Side-chain changes in a nanobody against a Pedobacter HPt domain-containing protein

Target, an HPt domain-containing protein from Pedobacter (possibly one domain of it): MPQPNSYTAPEYEYIDLSYIETLSNGDLAFEKEIVEIFIDQILEDLHLLNTNFNEGNFNQLKQSAHYMLPSISILGLENKLKTELEALDTLDAPYKILKKHVHTITMVCQKARKEAISLVHTL

Starting nanobody, numbered sequentially along the chain: DVQLVESGGGLVQPGGSLRLSCAASGRGFMPLAMGWFRQAPGKEREFIGAIIEIRGRIYYALSEKGRFTISRDNSKNTLYLQMNSLRPEDTAVYYCAAFFVDGGTYPVKFYWGQGTLVTVSS

Folding the sequences together gives this model.
Amino acid sequence: MPQPNSYTAPEYEYIDLSYIETLSNGDLAFEKEIVEIFIDQILEDLHLLNTNFNEGNFNQLKQSAHYMLPSISILGLENKLKTELEALDTLDAPYKILKKHVHTITMVCQKARKEAISLVHTL
Amino acid sequence: DVQLVESGGGLVQPGGSLRLSCAASGRGFMPLAMGWFRQAPGKEREFIGAIIEIRGRIYYALSEKGRFTISRDNSKNTLYLQMNSLRPEDTAVYYCAAFFVDGGTYPVKFYWGQGTLVTVSS
């Protein structure tokens, strides 16, 4: 069955469309373009994040997390990743905790990417 | 905090042109996205166009592709709306809006300017 892609869109577990919908004010082509950007770029962002963590480049890890903020924020993911992002911003946590946070960021963003792919098919 | 200041509004004859500016200022960061909206008397706010930049790539949308053009200056702090072939129905208050991300601040914030009036009349 076709789903309406207007005001009654399905509730997603990870992505939150409220910011992009405010900016676009119902321009579905613009929303689709932004969501497609997220789908393409988040994989590169996660690769960089994990590479910097695995190589012990913690200043670069912080920078790569900052690079992700536009994509994470436009789809509302920062609300689910606040703790992890703050820990990477301060680098004030033990290695084990940072490893857990990088894993959580990776898992959340991967699940969000799957939701975003599904969303694009309805736009 | 962030301030958005619109300018360039005024009275113009039908068929004329007008360029609106929106200057963004504030603590430390360029907007992730900026857009133009308008609200005519007795009507709901209407989207005109927006620009977003993600990791060096620029994307935009525009509701009036034939008559309006949206652009940004090299510093990325000023958004422009070029309006040509203006009609009386373009009379409205024109608002700039911006979406900001601050790496140490959650949640992300969306800001509106105070508006600039455009009147298209003989």
């Amino acid at each position: 069955m076709p789903q309406p892609n207007s005001y009654t869109a399905p509730e997603y577990e990870y992505i939150d469309l409220s910011y992009i919908e405010t900016l676009s004010n119902g321009d579905l082509a613009f929303e689709k373009e932004i969501v497609e950007i997220f789908i393409d770029q988040i994989l590169e962002d996660l690769h960089l994040l994990n590479t910097n963590f695995n190589e012990g480049n913690f200043n670069q890890l912080k920078q790569s997390a900052h690079y992700m903020l536009p994509s994470i924020s436009i789809l509302g993911l920062e609300n689910k990743l606040k703790t992890e992002l703050e820990a990477l911003d301060t680098l004030d946590a033990p290695y084990k905790i940072l490893k857990k946070h990088v894993h959580t960021i990776t898992m959340v963003c991967q699940k969000a990417r799957k939701e975003a792919i599904s969303l694009v098919h309805t736009l | 905090d962030v301030q958005l200041v619109e300018s360039g509004g005024g009275l113009v004859q039908p068929g004329g042109s007008l360029r609106l500016s929106c200057a963004a200022s504030g603590r430390g960061f360029m907007p992730l996205a900026m857009g133009w909206f308008r609200q005519a008397p007795g009507k709901e706010r209407e989207f005109i166009g927006a620009i977003i930049e993600i990791r060096g790539r620029i994307y935009y949308a525009l509701s009036e592709k034939g008559r309006f053009t949206i652009s940004r200056d090299n510093s990325k702090n000023t958004l422009y709306l070029q309006m040509n072939s203006l009609r009386p129905e373009d009379t409205a208050v024109y608002y700039c809006a911006a979406f900001f991300v601050d790496g140490g601040t959650y949640p992300v914030k969306f800001y509106w300017g105070q508006g600039t009036l455009v009147t298209v009349s003989s």

All structures and changes in binding described here were predicted by computer, and none was measured in the laboratory.

1. The first candidate made three changes to the starting nanobody: I52M, Y106R and V108N. In CDR2, Ile52 had rested on the target's Phe30 and Ile34. In CDR3, Tyr106 had touched target Leu85, while Val108 lay against target Tyr19, Ser73 and Glu78, with a backbone hydrogen bond to Tyr19. The predicted effect was negative, and the start remained the current lead. No reliable pose emerged. Putting polar groups on two packing surfaces may have hurt, but the changes could not be judged separately.

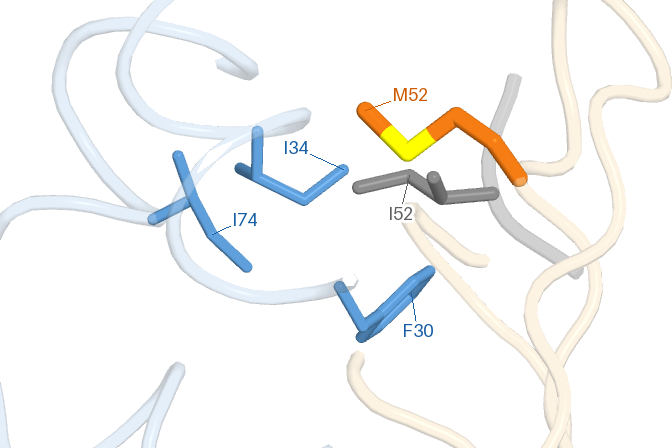
I52M laid onto the starting pose near target Phe30, Ile34 and Ile74, with the old side chain gray, the new one orange and target residues blue. Only one of the repeated predictions is pictured each time, with dashes for its possible hydrogen bonds; the text counts only contacts that most of the models share.

2. R55H replaced a CDR2 arginine that formed a salt bridge with the target's Asp45 and leaned on its Tyr67. The change was predicted to destabilize the complex and was dropped. This candidate could not be placed on the target with confidence either. Histidine is shorter and mostly neutral, so the position probably needed arginine's reach, its charge or both.

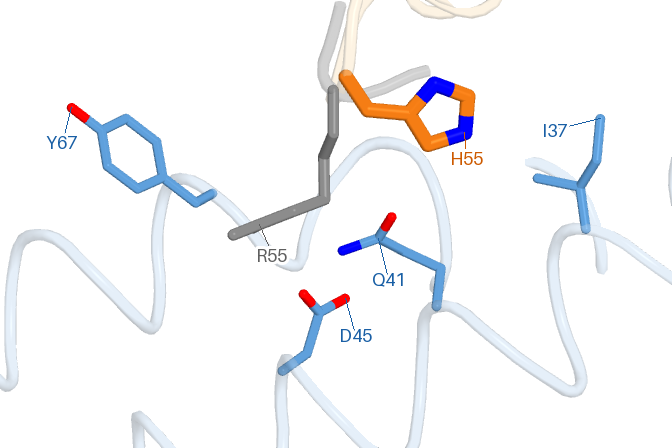
R55H with target Ile37, Gln41, Asp45 and Tyr67.

3. L32I, R55V and Y106D altered all three binding loops. Leu32 in CDR1 had touched target Pro70, Arg55 had engaged target Asp45 and Tyr67, and Tyr106 had met target Leu85. Together they had a negative predicted effect, leaving the current lead in place. There was no trustworthy pose to inspect. Removing Arg55 was a plausible cause, since replacing it alone had already been unfavorable.

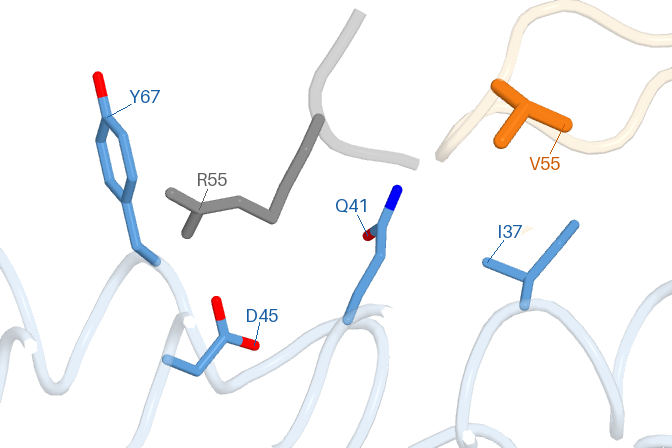
R55V laid onto the starting pose, with target Ile37, Gln41, Asp45 and Tyr67.

4. V101L and Y106A both fell in CDR3, where Val101 had contacted target Ser73 and Tyr106 target Leu85. The pair was predicted to stabilize the complex, and this candidate became the current lead. Leu101 stayed on Ser73, while Ala106 only grazed target Glu78 and Asn79. Binder Met30 and Glu53 gained contact with target Pro70, and binder Leu32 with Ser73. The binder also gave up the Arg55 bridge to Asp45 and the contacts of Ala61 and Phe99 with target Phe30 and Ile74, respectively. Closer seating around Pro70 may have outweighed those losses, though neither change could be credited alone.

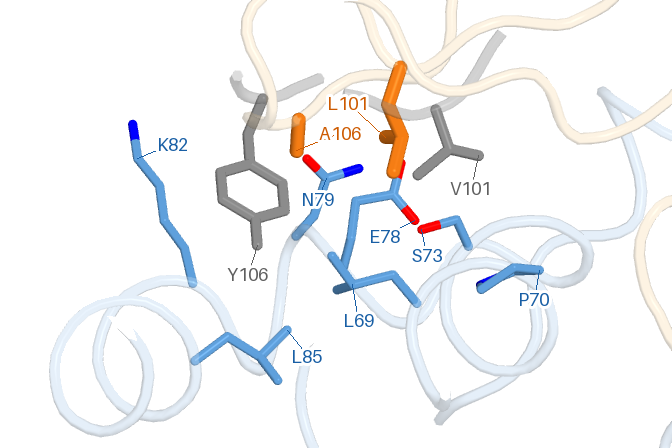
Y106A and V101L with target Leu69, Pro70, Ser73, Glu78, Asn79, Lys82 and Leu85.

5. Next came I54L, Y59F and L101Y. In CDR2, Ile54 had nestled among target Ile37, Gln41, Pro70, Ser71 and Ile74, and Tyr59 had lain on target Phe30 and Glu33. Leu101 had touched target Ser73. The predicted effect was negative, and none was kept. The pose shifted, leaving Leu54 on Pro70 alone, Phe59 on Ile37 and Tyr101 on target Leu69. Binder Arg55 traded a hydrogen bond with Gln41 for its earlier salt bridge, and the recently gained contacts of binder Leu32 and Glu53 disappeared. Isoleucine's branching may have suited its niche better, although any of the three could have moved the pose.

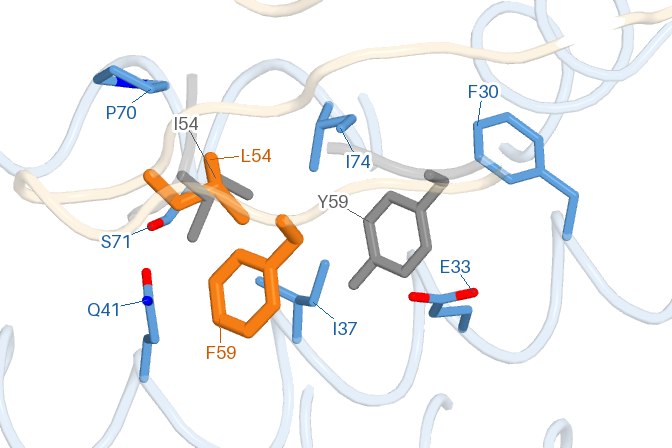
I54L and Y59F with target Phe30, Glu33, Ile37, Gln41, Pro70, Ser71 and Ile74.

6. R57H changed a CDR2 arginine that lay against target Ile37. It was predicted to stabilize the complex greatly and was carried forward. His57 kept the Ile37 contact and added a hydrogen bond to target Glu33, while framework Phe47 picked up target Ser24. The compact ring probably suited a spot where a hydrophobic side chain adjoins a carboxylate, serving both without the cost of ordering a long, flexible arginine.

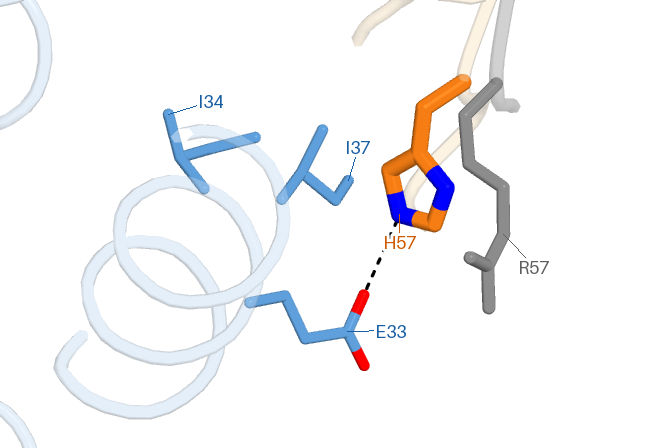
R57H with target Glu33, Ile34 and Ile37.

7. G103L added a side chain at a CDR3 glycine that had no persistent contact with the target. The predicted effect was neutral, so the current lead stood. Leu103 merely brushed target Leu69, and framework Phe37 gained a contact with target Asn25. The leucine apparently buried too little surface to matter in this setting.

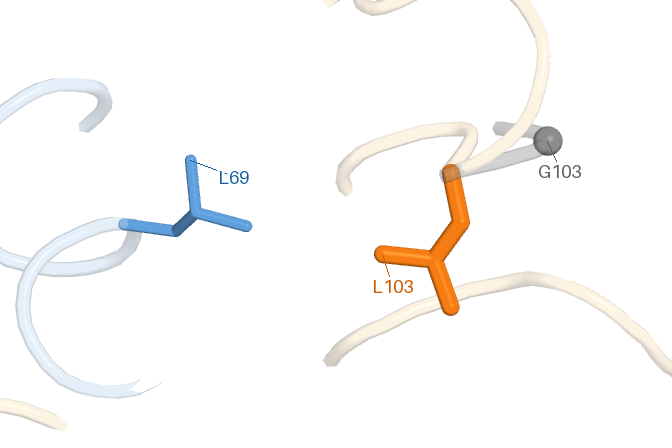
G103L with target Leu69.

8. V108R put a long, charged residue where the CDR3 valine had sat against target Tyr19 and Glu78. Predicted to destabilize the complex, it was set aside. Yet Arg108 kept both contacts, formed a salt bridge with Glu78, and made hydrogen bonds to Tyr19 and the backbone of target Ser73. Meanwhile, binder Phe99 lost its hold on target Thr22 and Leu23. The new polar bonds may not have repaid that lost packing and the cost of stripping water from arginine.

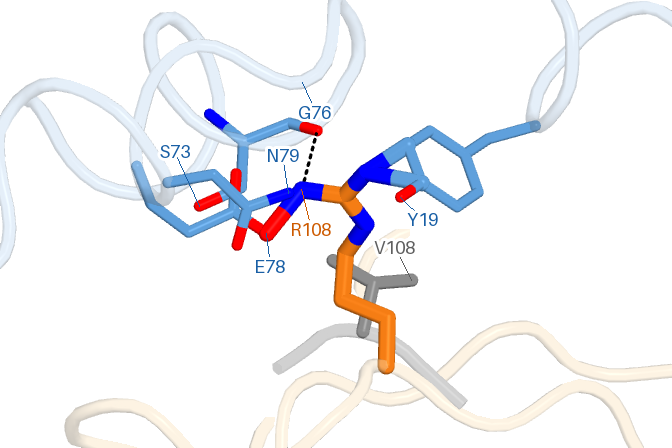
V108R with target Tyr19, Ser73, Gly76, Glu78 and Asn79.

9. This candidate combined I52F, F99M and P107Y. Ile52 had touched target Phe30 and Ile34. In CDR3, Phe99 had covered target Tyr19, Thr22 and Leu23, and Pro107 had no regular partner. The predicted effect was negative, and the current lead was retained. Phe52 and Met99 both reached target Ile74, but Met99 let go of Thr22, Tyr107 hardly met target Glu78, and binder Phe47 left target Ser24. Crowding at position 52 or loss of the ring at 99 might have contributed, but neither was tested alone.

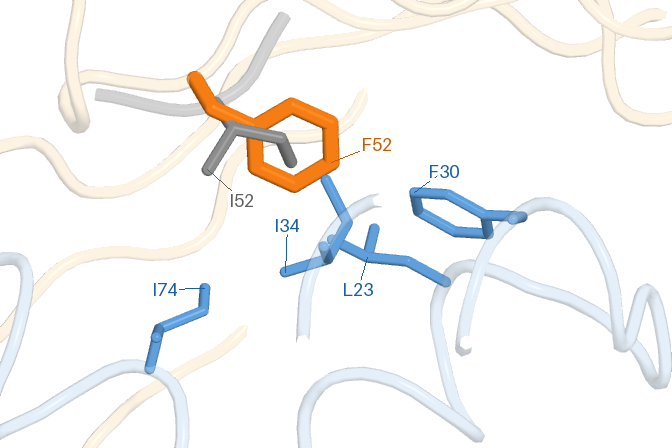
I52F with target Leu23, Phe30, Ile34 and Ile74.

10. L32I, G103L and A106Y were made together. Leu32 had contacted target Pro70 and Ser73, whereas Gly103 and Ala106 made no lasting contact. The combination was predicted to stabilize the complex and became the current lead. Ile32 kept both partners and added target Ile74, and Leu103 skimmed target His66 and Leu69. The restored Tyr106 spread across target Leu69, Lys82, Leu85 and Glu86. Since G103L alone had been neutral, the extra packing at 32 and 106 seemed the likelier explanation. This also cautioned against reading candidate 4 as a preference for alanine.

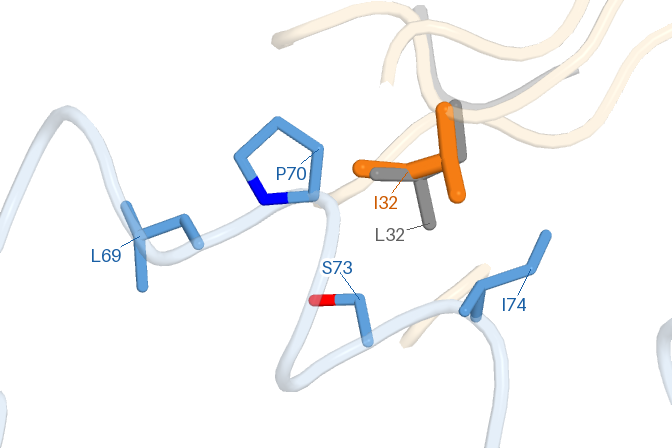
L32I with target Leu69, Pro70, Ser73 and Ile74.

11. P107D introduced an acid at the CDR3 proline, which still had no consistent target contact. The predicted effect was positive, and the change joined the current lead. Asp107 formed a salt bridge with target Lys82, a residue already touched by binder Tyr106. The gain most likely came from giving an idle position a complementary charge, although removing proline could also have relaxed the loop.

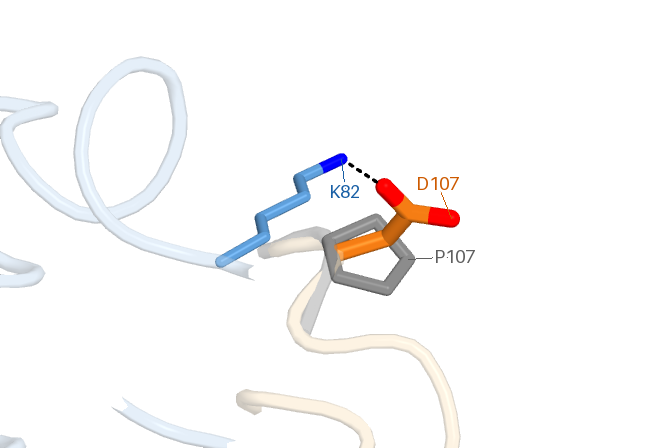
P107D with target Lys82.

12. T105E placed another acid nearby in CDR3, where Thr105 had only glanced off target Lys82. Predicted stability was essentially unchanged, and the change was not kept. Glu105 made a salt bridge and a backbone hydrogen bond with Lys82, but binder Asp107 lost its own bridge. The two acids seemed to compete for one lysine, so that one interaction simply replaced another.

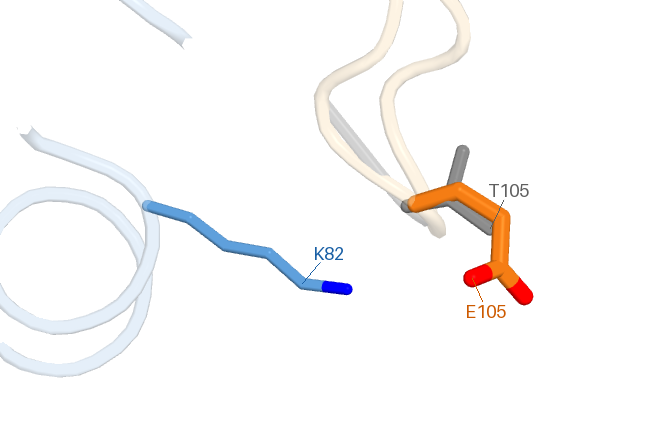
T105E with target Lys82.

13. Y59N shortened the CDR2 tyrosine that lay across target Asp27, Ala29, Phe30 and Glu33 and hydrogen-bonded to Asp27. This was predicted to destabilize the complex, so the tyrosine stayed. Asn59 held no steady contact, and neighboring binder His57 lost both its hydrogen bond to Glu33 and its packing against target Ile37. New contacts from binder Phe47 and Ala50 to target Leu23 evidently did not compensate. The tyrosine probably both covered target surface and helped keep His57 in position.

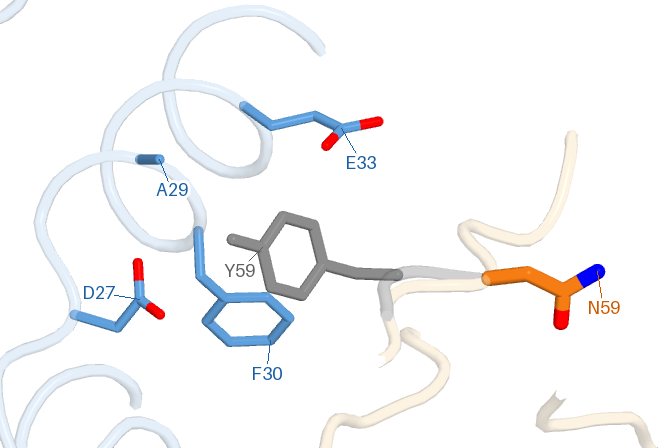
Y59N with target Asp27, Ala29, Phe30 and Glu33.

14. I52V, E53D and F99I each trimmed a side chain. Ile52 had rested on target Phe30 and Ile34, Glu53 on target Pro70, and Phe99 on target Tyr19, Thr22 and Leu23. The predicted effect was negligible, and the current lead stood. The smaller residues kept all those partners except Thr22, while binder Phe37 and Phe110 gained target Ser24 and Leu23, respectively. Preserving each residue's hydrophobic or acidic character was apparently enough here.

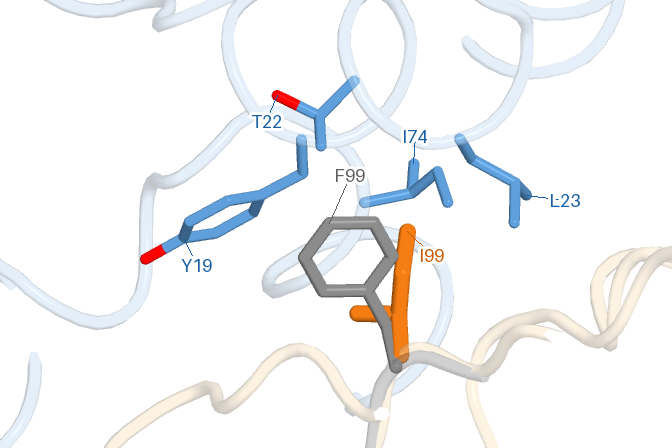
F99I with target Tyr19, Thr22, Leu23 and Ile74.

15. A50F and F110V enlarged a CDR2 alanine facing target Phe30 and shrank a CDR3 phenylalanine on target Thr22. A large destabilization of the complex was predicted, and both were discarded. Phe50 still touched Phe30, but Val110 had no stable partner. Binder Glu53 and Ile54 came off target Pro70, and binder Phe47 off target Asp27, although binder Arg55 and Tyr59 found target Asp45 and Ile37. The new ring may have wedged the surfaces apart while valine removed a support, but their shares could not be separated.

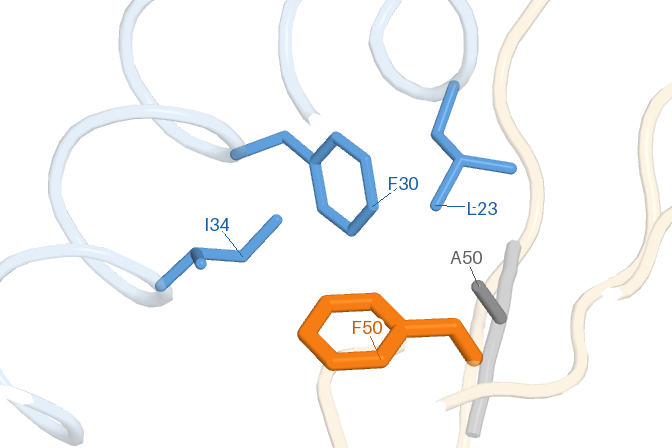
A50F with target Leu23, Phe30 and Ile34.

16. I52L and Y106F reshaped the isoleucine on target Phe30 and Ile34 and removed the hydroxyl from the tyrosine on target Leu69, Lys82, Leu85 and Glu86. The pair was predicted neither to stabilize nor to destabilize the complex, and was not adopted. Both new residues kept the same partners, and binder Phe37 gained target Asn25. This suggested that the ring at 106 mattered more than its hydroxyl.

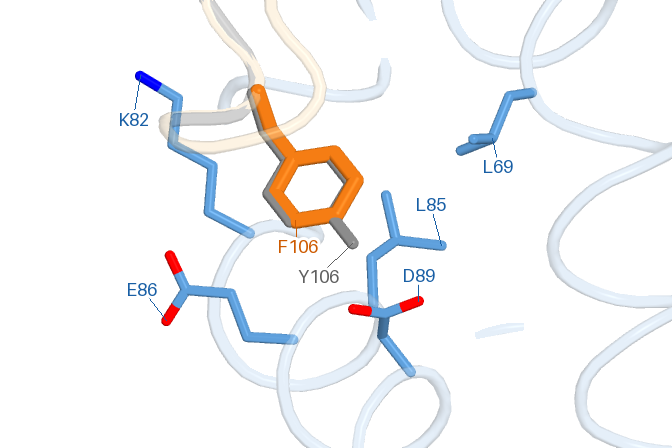
Y106F with target Leu69, Lys82, Leu85, Glu86 and Asp89.

The best design overall was candidate 11, which differed from the start by L32I, R57H, V101L, G103L and P107D. Its interface was modelled with confidence, and its complex was predicted to be far more stable than the starting one.

Its sequence: DVQLVESGGGLVQPGGSLRLSCAASGRGFMPIAMGWFRQAPGKEREFIGAIIEIRGHIYYALSEKGRFTISRDNSKNTLYLQMNSLRPEDTAVYYCAAFFLDLGTYDVKFYWGQGTLVTVSS

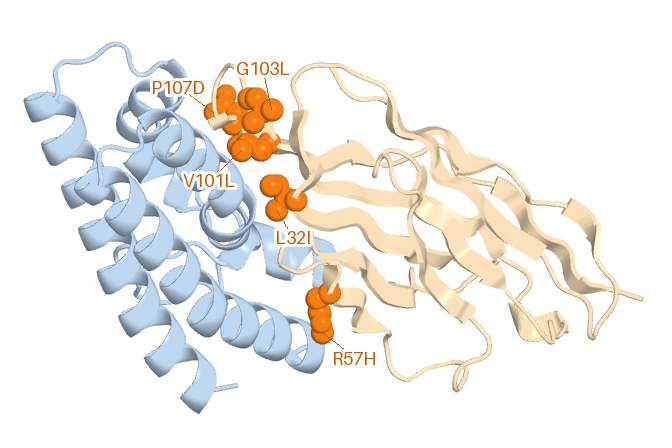
The whole final complex, with the target pale blue, the binder pale orange and side chains that differ from the start shown as orange spheres.

Against this target, the predictions favored well-fitted hydrophobic side chains on the helices, bordered by specific polar partners. Binder Ile32 and Ile54 covered the patch around target Pro70 and Ile74, and a medium aliphatic residue at 52 met target Phe30 and Ile34. Binder Phe99, Val108 and Phe110 together covered target Tyr19, Thr22 and Leu23, and an aromatic ring at 106 lay across target Leu69 and Leu85.

Single changes gave the firmest guidance. They favored histidine at binder position 57 beside target Glu33, tyrosine at 59 reaching target Asp27, and aspartate at 107 opposite target Lys82. They also favored keeping binder Arg55, which ended up paired with target Gln41 and Glu44. The predictions argued against shortening 55 or 59, placing arginine at 108, or combining a bulky residue at 50 with a smaller one at 110, and they gave no reward for a second acid aimed at Lys82.